The target is a bacterial hydroxylase, or possibly one domain of it. Its binding site is a stretch of beta strands bearing aromatic and aliphatic side chains, bordered by loops that mix hydrophobic and charged residues.

Target sequence: MKKSIQVNYLEIITPNVDQVCTSYSETLQVSFSEAIAELGGARTAALNSGDTLGIRTPMHDAEEPTTRPYYLVDDIKITVSEAENSGAQVLVPPMKTSHRSQCAIVSFDSIQNGFWQV

The binder is a 91-residue minibinder. Its first helix lies across the strands, while the second and third meet the edges of the site.

Starting sequence: ETEEEKFLELIIIGAMVYAALANYALQKGDKELYEEMIEKFKEVYDDAMDYVDDNEDDLKDYDIDELKEVFGDYFDENLEYLKEVEKKLNQ

Backbone model:
Amino acid sequence: MKKSIQVNYLEIITPNVDQVCTSYSETLQVSFSEAIAELGGARTAALNSGDTLGIRTPMHDAEEPTTRPYYLVDDIKITVSEAENSGAQVLVPPMKTSHRSQCAIVSFDSIQNGFWQV
Amino acid sequence: ETEEEKFLELIIIGAMVYAALANYALQKGDKELYEEMIEKFKEVYDDAMDYVDDNEDDLKDYDIDELKEVFGDYFDENLEYLKEVEKKLNQ
Repeated sequence: MKKSIQVNYLEIITPNVDQVCTSYSETLQVSFSEAIAELGGARTAALNSGDTLGIRTPMHDAEEPTTRPYYLVDDIKITVSEAENSGAQVLVPPMKTSHRSQCAIVSFDSIQNGFWQV
Repeated sequence: ETEEEKFLELIIIGAMVYAALANYALQKGDKELYEEMIEKFKEVYDDAMDYVDDNEDDLKDYDIDELKEVFGDYFDENLEYLKEVEKKLNQ
């Protein structure tokens, strides 16, 4: 039986972190952390599903405000290979982030997506 | 997956953003942006190392030396990949 594909982390990039956090708190009834220095002042909220919502400023003027989903996948090398075969641009190939996990970033027609394997 | 493991993964996601922006800069031919993104990437690495050192009590279920080795390898592999992207674009 196939595992369900899930977005385990949703990154929201905005110049107005506190205002957007307030909007999500009022809309989704979630609580955000204090700013996380290691993530450039990002704030996160844990959803009941176990997934995480992260809100941060653009890290540079070249990074436009947007959302970036990270999909939890079973085999990140196959997933990224299939994305590349479909015409995606690989920005960060599958690389270990711990002894058990890997992450990658690809672009589908300028829309950036992350993939996460645990 | 522990809460500490999730937090460390979020730190790596932040570093990944700078690596992705560096790749973007190479594709645009923007050398100044590329160098800035590499500097920022190195700063995140240093901040992550400081976090690990400052929070050892919260990370007691981890082998700290091994954790630092994983972070170091992550940094090196990204830099090597970016060098290969640059070579391709200069062909």

All structures here are predicted, and each mutation's effect is inferred from the computed interface rather than measured. Each mutant is built from, and compared with, the best design so far, called the parent.

The first mutant combines F7R in helix 1 with Y74F in helix 3, and is predicted to bind far better than the start. Like the phenylalanine before it, binder Arg7 rests against target Ile36, but it also forms a salt bridge with target Glu38. Binder Phe74 stays on target Met95 and loses the tyrosine's contact with Thr97. A positive charge plausibly suits the acidic loop, though neither mutation is isolated. Both are carried forward.

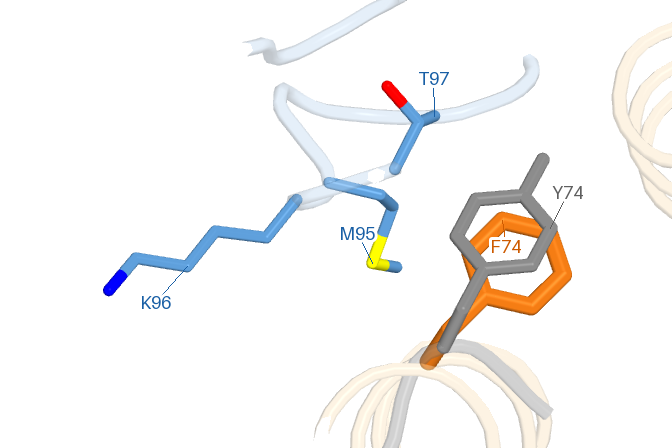
Y74F beside target Met95, Lys96 and Thr97, with the old side chain gray, the new one orange and target residues blue. The close-ups each come from a single predicted structure, whose polar contacts are dashed; the description keeps to bonds found in a majority of the models.

M16F with A20G, both in helix 1, underperforms the parent in silico. Binder Met16 sits among target Val92, Cys103, Ala104 and Ile105; phenylalanine keeps these neighbors and also reaches Met95 and Thr97. Glycine gives up the methyl group that binder Ala20 sets against target Leu91 and Ile105. The ring may crowd the site, or glycine may loosen both packing and helix.

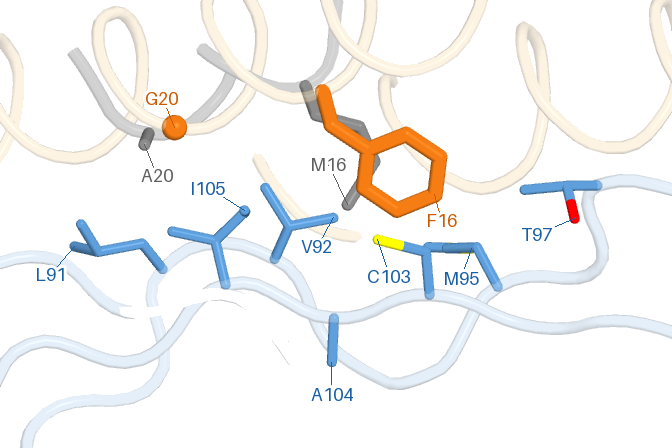
M16F and A20G near target Leu91, Val92, Met95, Cys103 and Ile105.

Pairing A20T with N23D is predicted to weaken binding greatly. Threonine preserves the alanine's contacts with target Leu91 and Ile105. Binder Asn23, however, hydrogen-bonds to the backbone of target Val90 and Leu91, and aspartate only grazes that strand. An amide can donate hydrogen bonds to backbone carbonyls and a carboxylate cannot, which is a likely explanation, although threonine is also less at home in a helix.

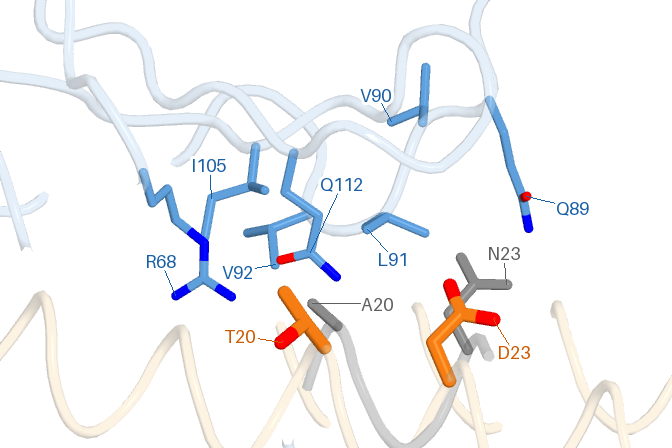
A20T and N23D with target Gln89, Val90, Leu91 and Ile105.

The mutant carrying Q27N and V70N is predicted to bind much worse. Shortening binder Gln27 by one carbon removes its hydrogen bond to target Gln89. In helix 3, binder Val70 lies against target Lys96 and Ser98, whereas asparagine hardly reaches Lys96. Separate parts of the interface loosen together, and either could account for the drop.

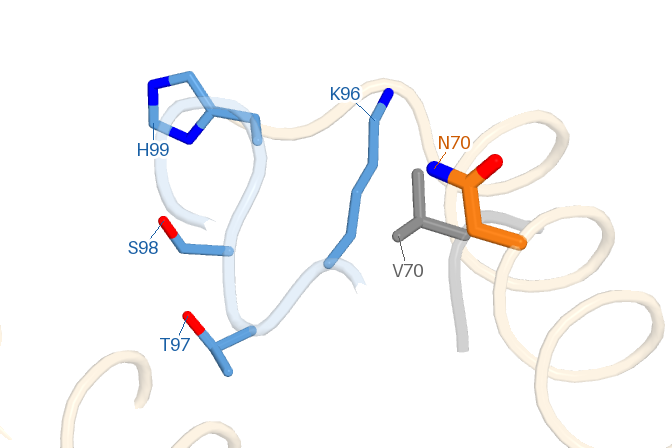
V70N next to target Lys96, Thr97, Ser98 and His99.

I13Y together with M37S underperforms by a wide margin in silico. In the parent, binder Ile13 nestles among the rings of target Tyr9, Tyr70 and Trp116, and binder Met37 in helix 2 leans on target His60. The mutant cannot be placed reliably on the target, so its contacts are unknown. Tyrosine may be too large for the aromatic cluster.

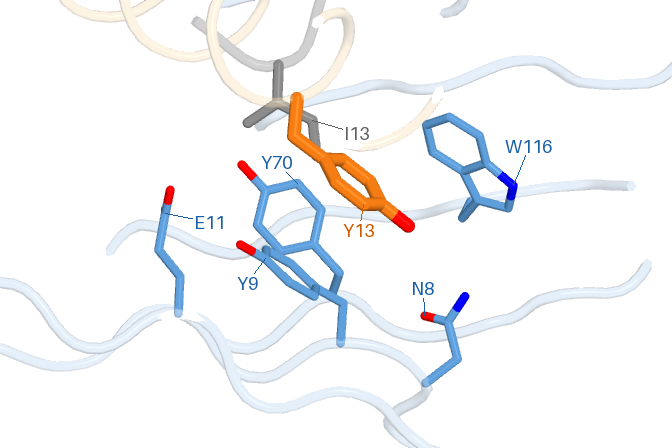
I13Y with target Tyr9, Glu11, Tyr70 and Trp116.

M37S alone is predicted to weaken binding. The short serine makes no lasting contact where methionine reached target His60, and binder Leu21 comes away from target Glu63. A long nonpolar side chain seems to help seat the binder against this loop. The loss is milder than in the preceding pair, suggesting that I13Y adds a cost of its own.

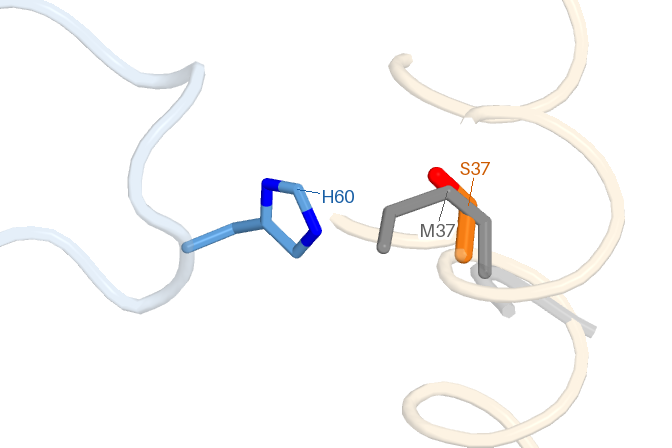
M37S opposite target His60.

With I13S and N23F, the design is predicted to bind far worse. No dependable binding geometry emerges, leaving only the parent's contacts to reason from. Serine removes much of the nonpolar surface facing target Tyr9, Tyr70 and Trp116, while phenylalanine cannot replace the asparagine's hydrogen bonds to the target backbone at Val90 and Leu91. This mutant does not separate the two effects.

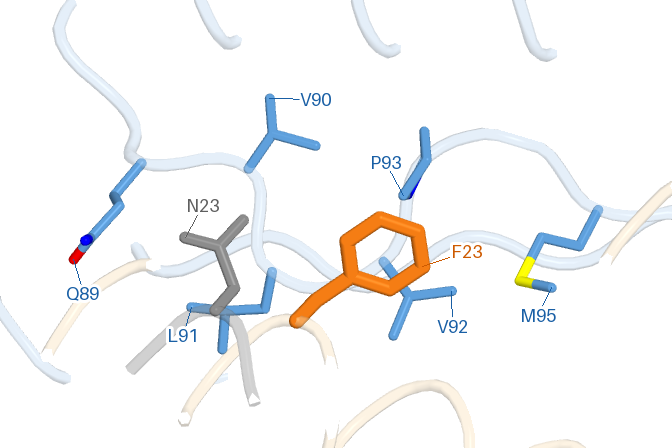
N23F alongside target Gln89, Val90, Leu91 and Val92.

I12N plus Q27T underperforms in silico. Binder Asn12 retains the isoleucine's contact with target Thr97 and adds a hydrogen bond to Ser98. Binder Thr27 loses the hydrogen bond to target Gln89, which binder Asn23 picks up. Elsewhere, binder Leu10 parts from target Tyr9, and binder Ile13 from target Trp116. The new polar contacts apparently do not repay the lost packing.

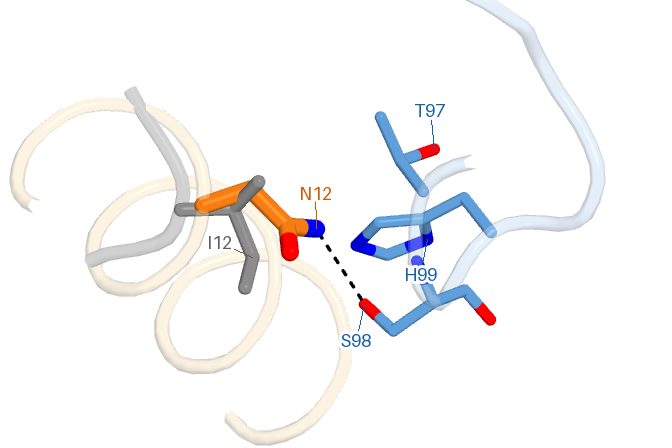
I12N near target Thr97, Ser98 and His99.

The single mutation N23R is predicted to weaken binding. Arginine lies along target Gln89 and Leu91 and still hydrogen-bonds to the Val90 backbone, but the bond to the Leu91 backbone is gone. Binder Ala20 also loses touch with target Ile105. Together with the aspartate variant, this suggests that a compact amide is especially well matched to the strand.

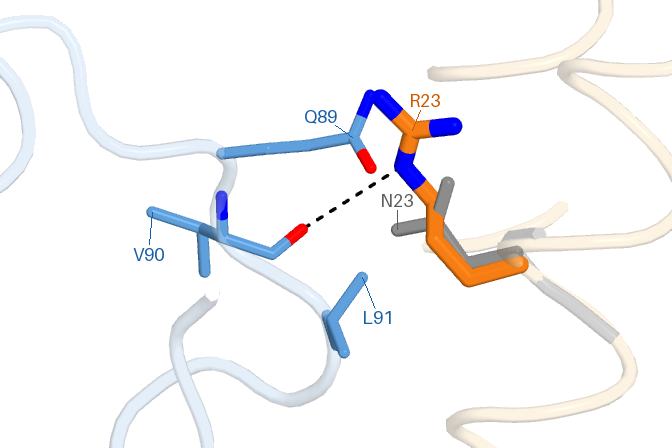
N23R facing target Gln89, Val90 and Leu91.

Combining Y18F and E66Y gives a mutant predicted to bind worse. Binder Phe18 still covers target Met59 but lacks the hydroxyl that bonded to its backbone. In helix 3, where glutamate only brushed target His99, binder Tyr66 settles against it and hydrogen-bonds to target Lys96. With a loss at one position and gains at the other, the contacts leave the cause unclear.

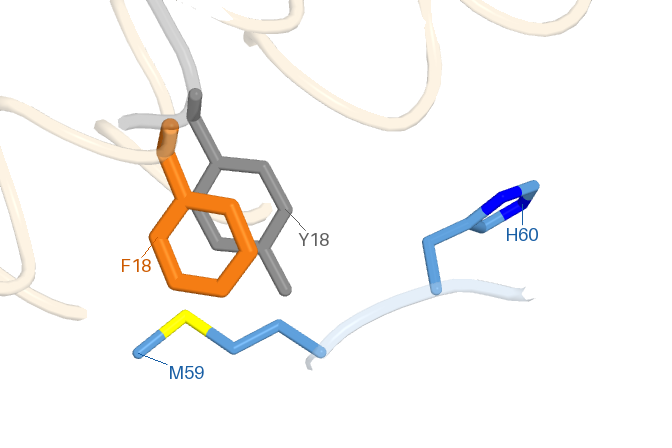
Y18F beside target Met59 and His60.

Y18K with F71L outperforms the parent in silico, and this mutant becomes the new parent. Binder Lys18 stays against target Met59 without the tyrosine's hydrogen bond, so that bond appears dispensable. Binder Leu71, like the phenylalanine, only skims target Thr97. Along helix 1, Arg7 gains contact with target Leu39, Val17 with target Arg68, and Leu21 with target Met59, while Asn23 loses its bond to target Val90. The helix may be settling more favorably, but neither mutation can be credited alone.

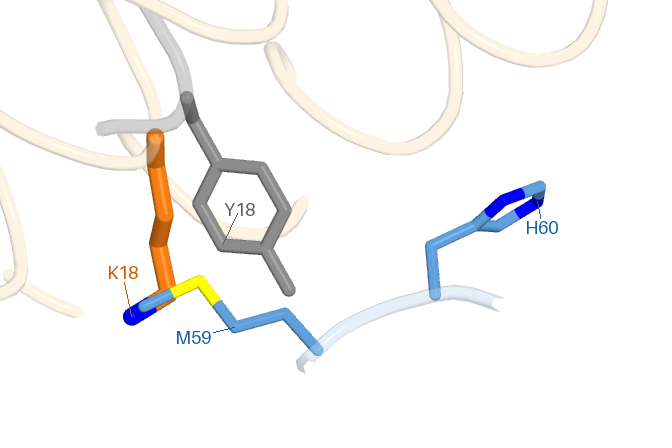
Y18K beside target Met59 and His60.

L33M and E66P leave predicted binding about the same. Methionine in helix 2 takes over the leucine's contacts with target His60 and Ala62, as might be expected of a similar nonpolar side chain. Proline drops the contact that binder Glu66 makes with target His99 in this parent, and binder Tyr62 gains one with target Ser98. The glutamate seems to contribute little, and the parent is retained.

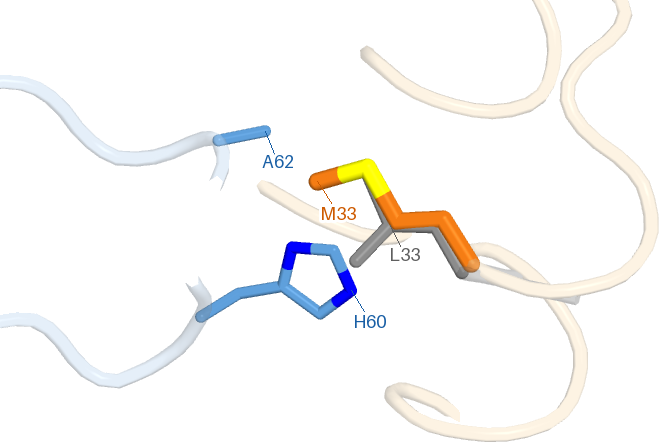
L33M against target His60 and Ala62.

L71Y performs on a par with the parent in silico and is not kept. Leucine and tyrosine both sit at the fringe of target Thr97. Binder Glu9 gains hydrogen bonds to target Thr97, Ser98 and Ser101, while binder Ile13 loses target Tyr9 and binder Phe74 loses target Thr97. These indirect changes may cancel out.

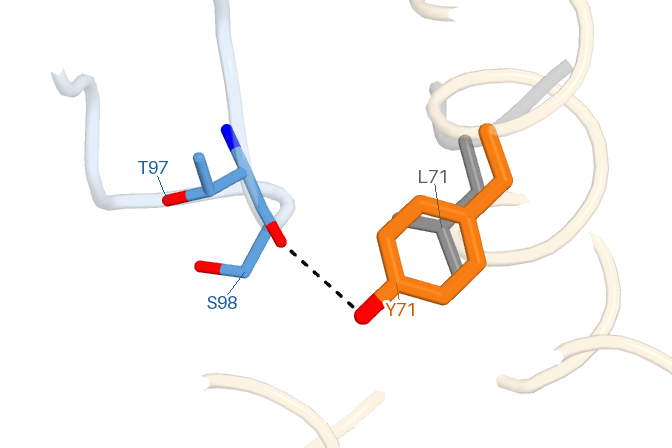
L71Y near target Thr97 and Ser98.

R7L combined with Y62M is predicted to weaken binding sharply. In the parent, binder Arg7 touches target Ile36 and Leu39 and pairs with Glu38, while Tyr62, in a binder loop, lies against target Arg100 and hydrogen-bonds to it. Neither replacement can make those polar interactions, which may matter, but the mutant's placement is too uncertain to interpret.

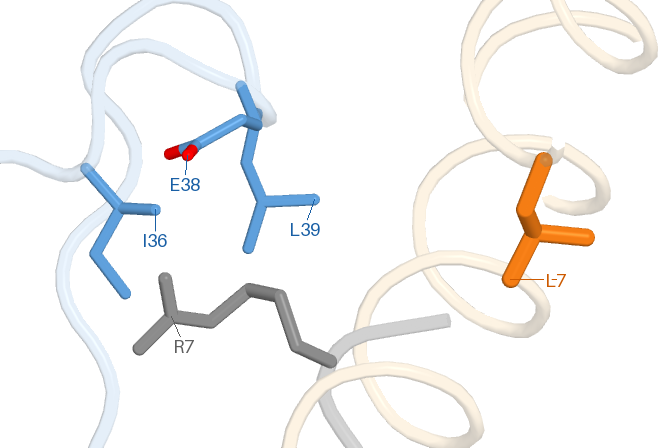
R7L, laid onto the parent's pose, with target Ile36, Glu38 and Leu39.

The I13S and M16L mutant is predicted to bind about as well as the parent, which stays in place. Binder Ser13 remains against target Tyr9 and Tyr70 and trades packing on Trp116 for a hydrogen bond. Binder Leu16 keeps target Val92, Cys103 and Ile105 but not Ala104, and binder Ile12 now meets target Trp116. Serine is thus tolerated in this setting, which points toward N23F in the earlier I13S pair, although the parents differ.

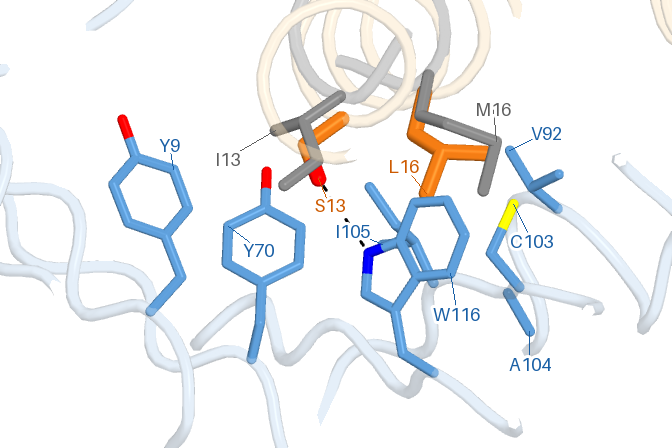
M16L and I13S among target Tyr9, Tyr70, Val92, Cys103, Ile105 and Trp116.

L10K with L33K underperforms in silico. Binder Lys10 keeps the leucine's contacts with target Tyr9 and Leu39 and extends to Thr52, while binder Lys33 holds target His60 but loses Ala62. Binder Arg7 also slips off target Leu39. Lysine can mimic some of leucine's packing, but placing its charge near these nonpolar surfaces probably carries a cost at one or both positions.

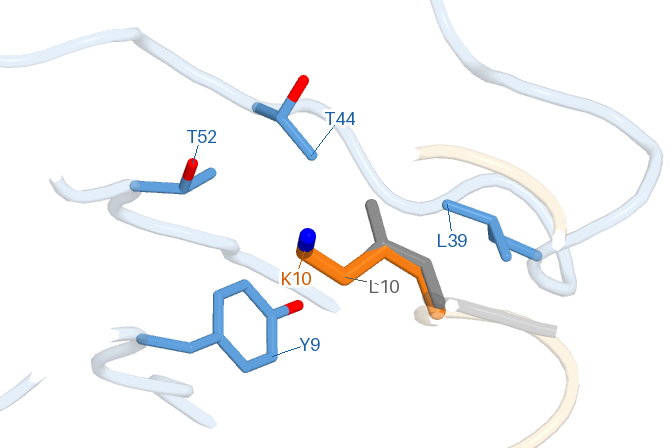
L10K with target Tyr9, Leu39, Thr44 and Thr52.

M16F, this time with L67R, is predicted to weaken binding. The ring again adds target Met95 and Thr97 to the methionine's contacts, and binder Phe74 loses its hold on Thr97. Binder Leu67 lightly touches target Thr97 and His99, and arginine finds no stable partner. Both mutants containing Phe16 fall behind, hinting that it is too bulky, though it is never tested alone.

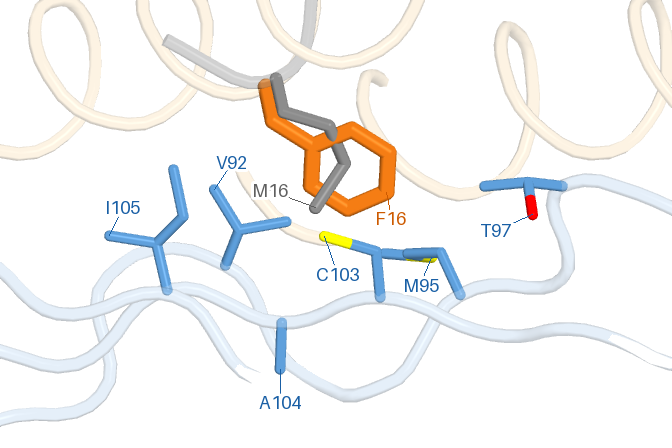
M16F amid target Val92, Met95, Thr97, Cys103 and Ile105.

R7K makes no clear difference to predicted binding, so arginine stays. Lysine keeps the contact with target Ile36 but gives up Leu39 and the salt bridge to Glu38. That glutamate now touches binder Tyr51 instead of binder Ile11. The salt bridge itself therefore looks unnecessary, and a positive charge near the acidic loop may be enough.

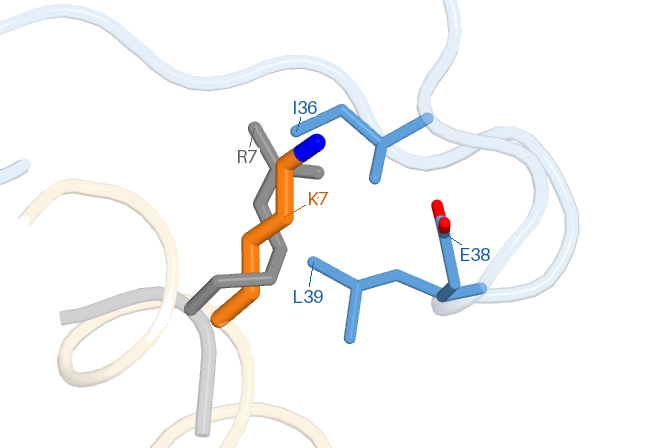
R7K next to target Ile36, Glu38 and Leu39.

Y24L is predicted to strengthen binding and is kept. Binder Tyr24, in helix 1, has no consistent contact with the target, whereas leucine fits against target Leu91, joining binder Ala20 and Asn23 around that residue. The gain belongs to this mutation alone, probably because the smaller aliphatic side chain extends the hydrophobic patch in a way the aromatic ring does not.

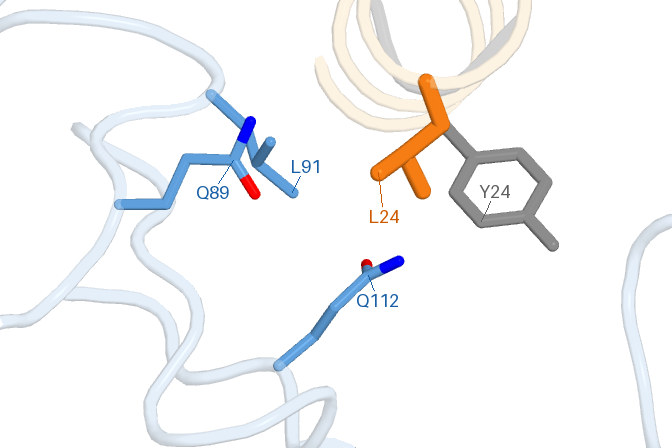
Y24L near target Gln89, Leu91 and Gln112.

The best design of the series carries F7R, Y18K, Y24L, F71L and Y74F. It is predicted to bind far better than the start, with a confidently modelled interface.

Final sequence: ETEEEKRLELIIIGAMVKAALANLALQKGDKELYEEMIEKFKEVYDDAMDYVDDNEDDLKDYDIDELKEVLGDFFDENLEYLKEVEKKLNQ

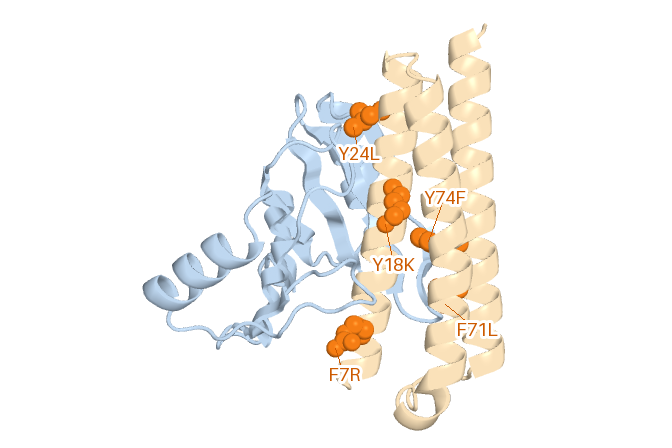
The final complex, with the target pale blue, the binder pale orange and side chains that differ from the start as orange spheres.

Against this target, the predictions favor a helix that lays mostly aliphatic side chains across the strands. Binder Leu10 and Ile13 meet the target's aromatic cluster around Tyr9, binder Met16 covers target Val92, Cys103 and Ile105, and binder Ala20 and Leu24 flank target Leu91. Serine at binder position 13 with leucine at 16 is tolerated. Position 23 is best left as asparagine, hydrogen-bonded to the backbone of target Leu91.

At the edges, the favored designs have arginine or lysine at binder position 7 near target Glu38, leucine or methionine at 33 and methionine at 37 against target His60, and Phe74 on target Met95. Binder Lys18 and Leu71 are favored as a pair.

The clearest things to avoid in the binder are serine at 37 and arginine at 23. Paired mutations also argue, less directly, against aromatic rings at 13 or 16, aspartate or phenylalanine at 23, lysines at 10 and 33, shorter residues at 27, asparagine at 70, and removing the polar groups at 7 and 62 together. Added contacts alone are a poor guide, since several mutants gain them and are still predicted to bind worse.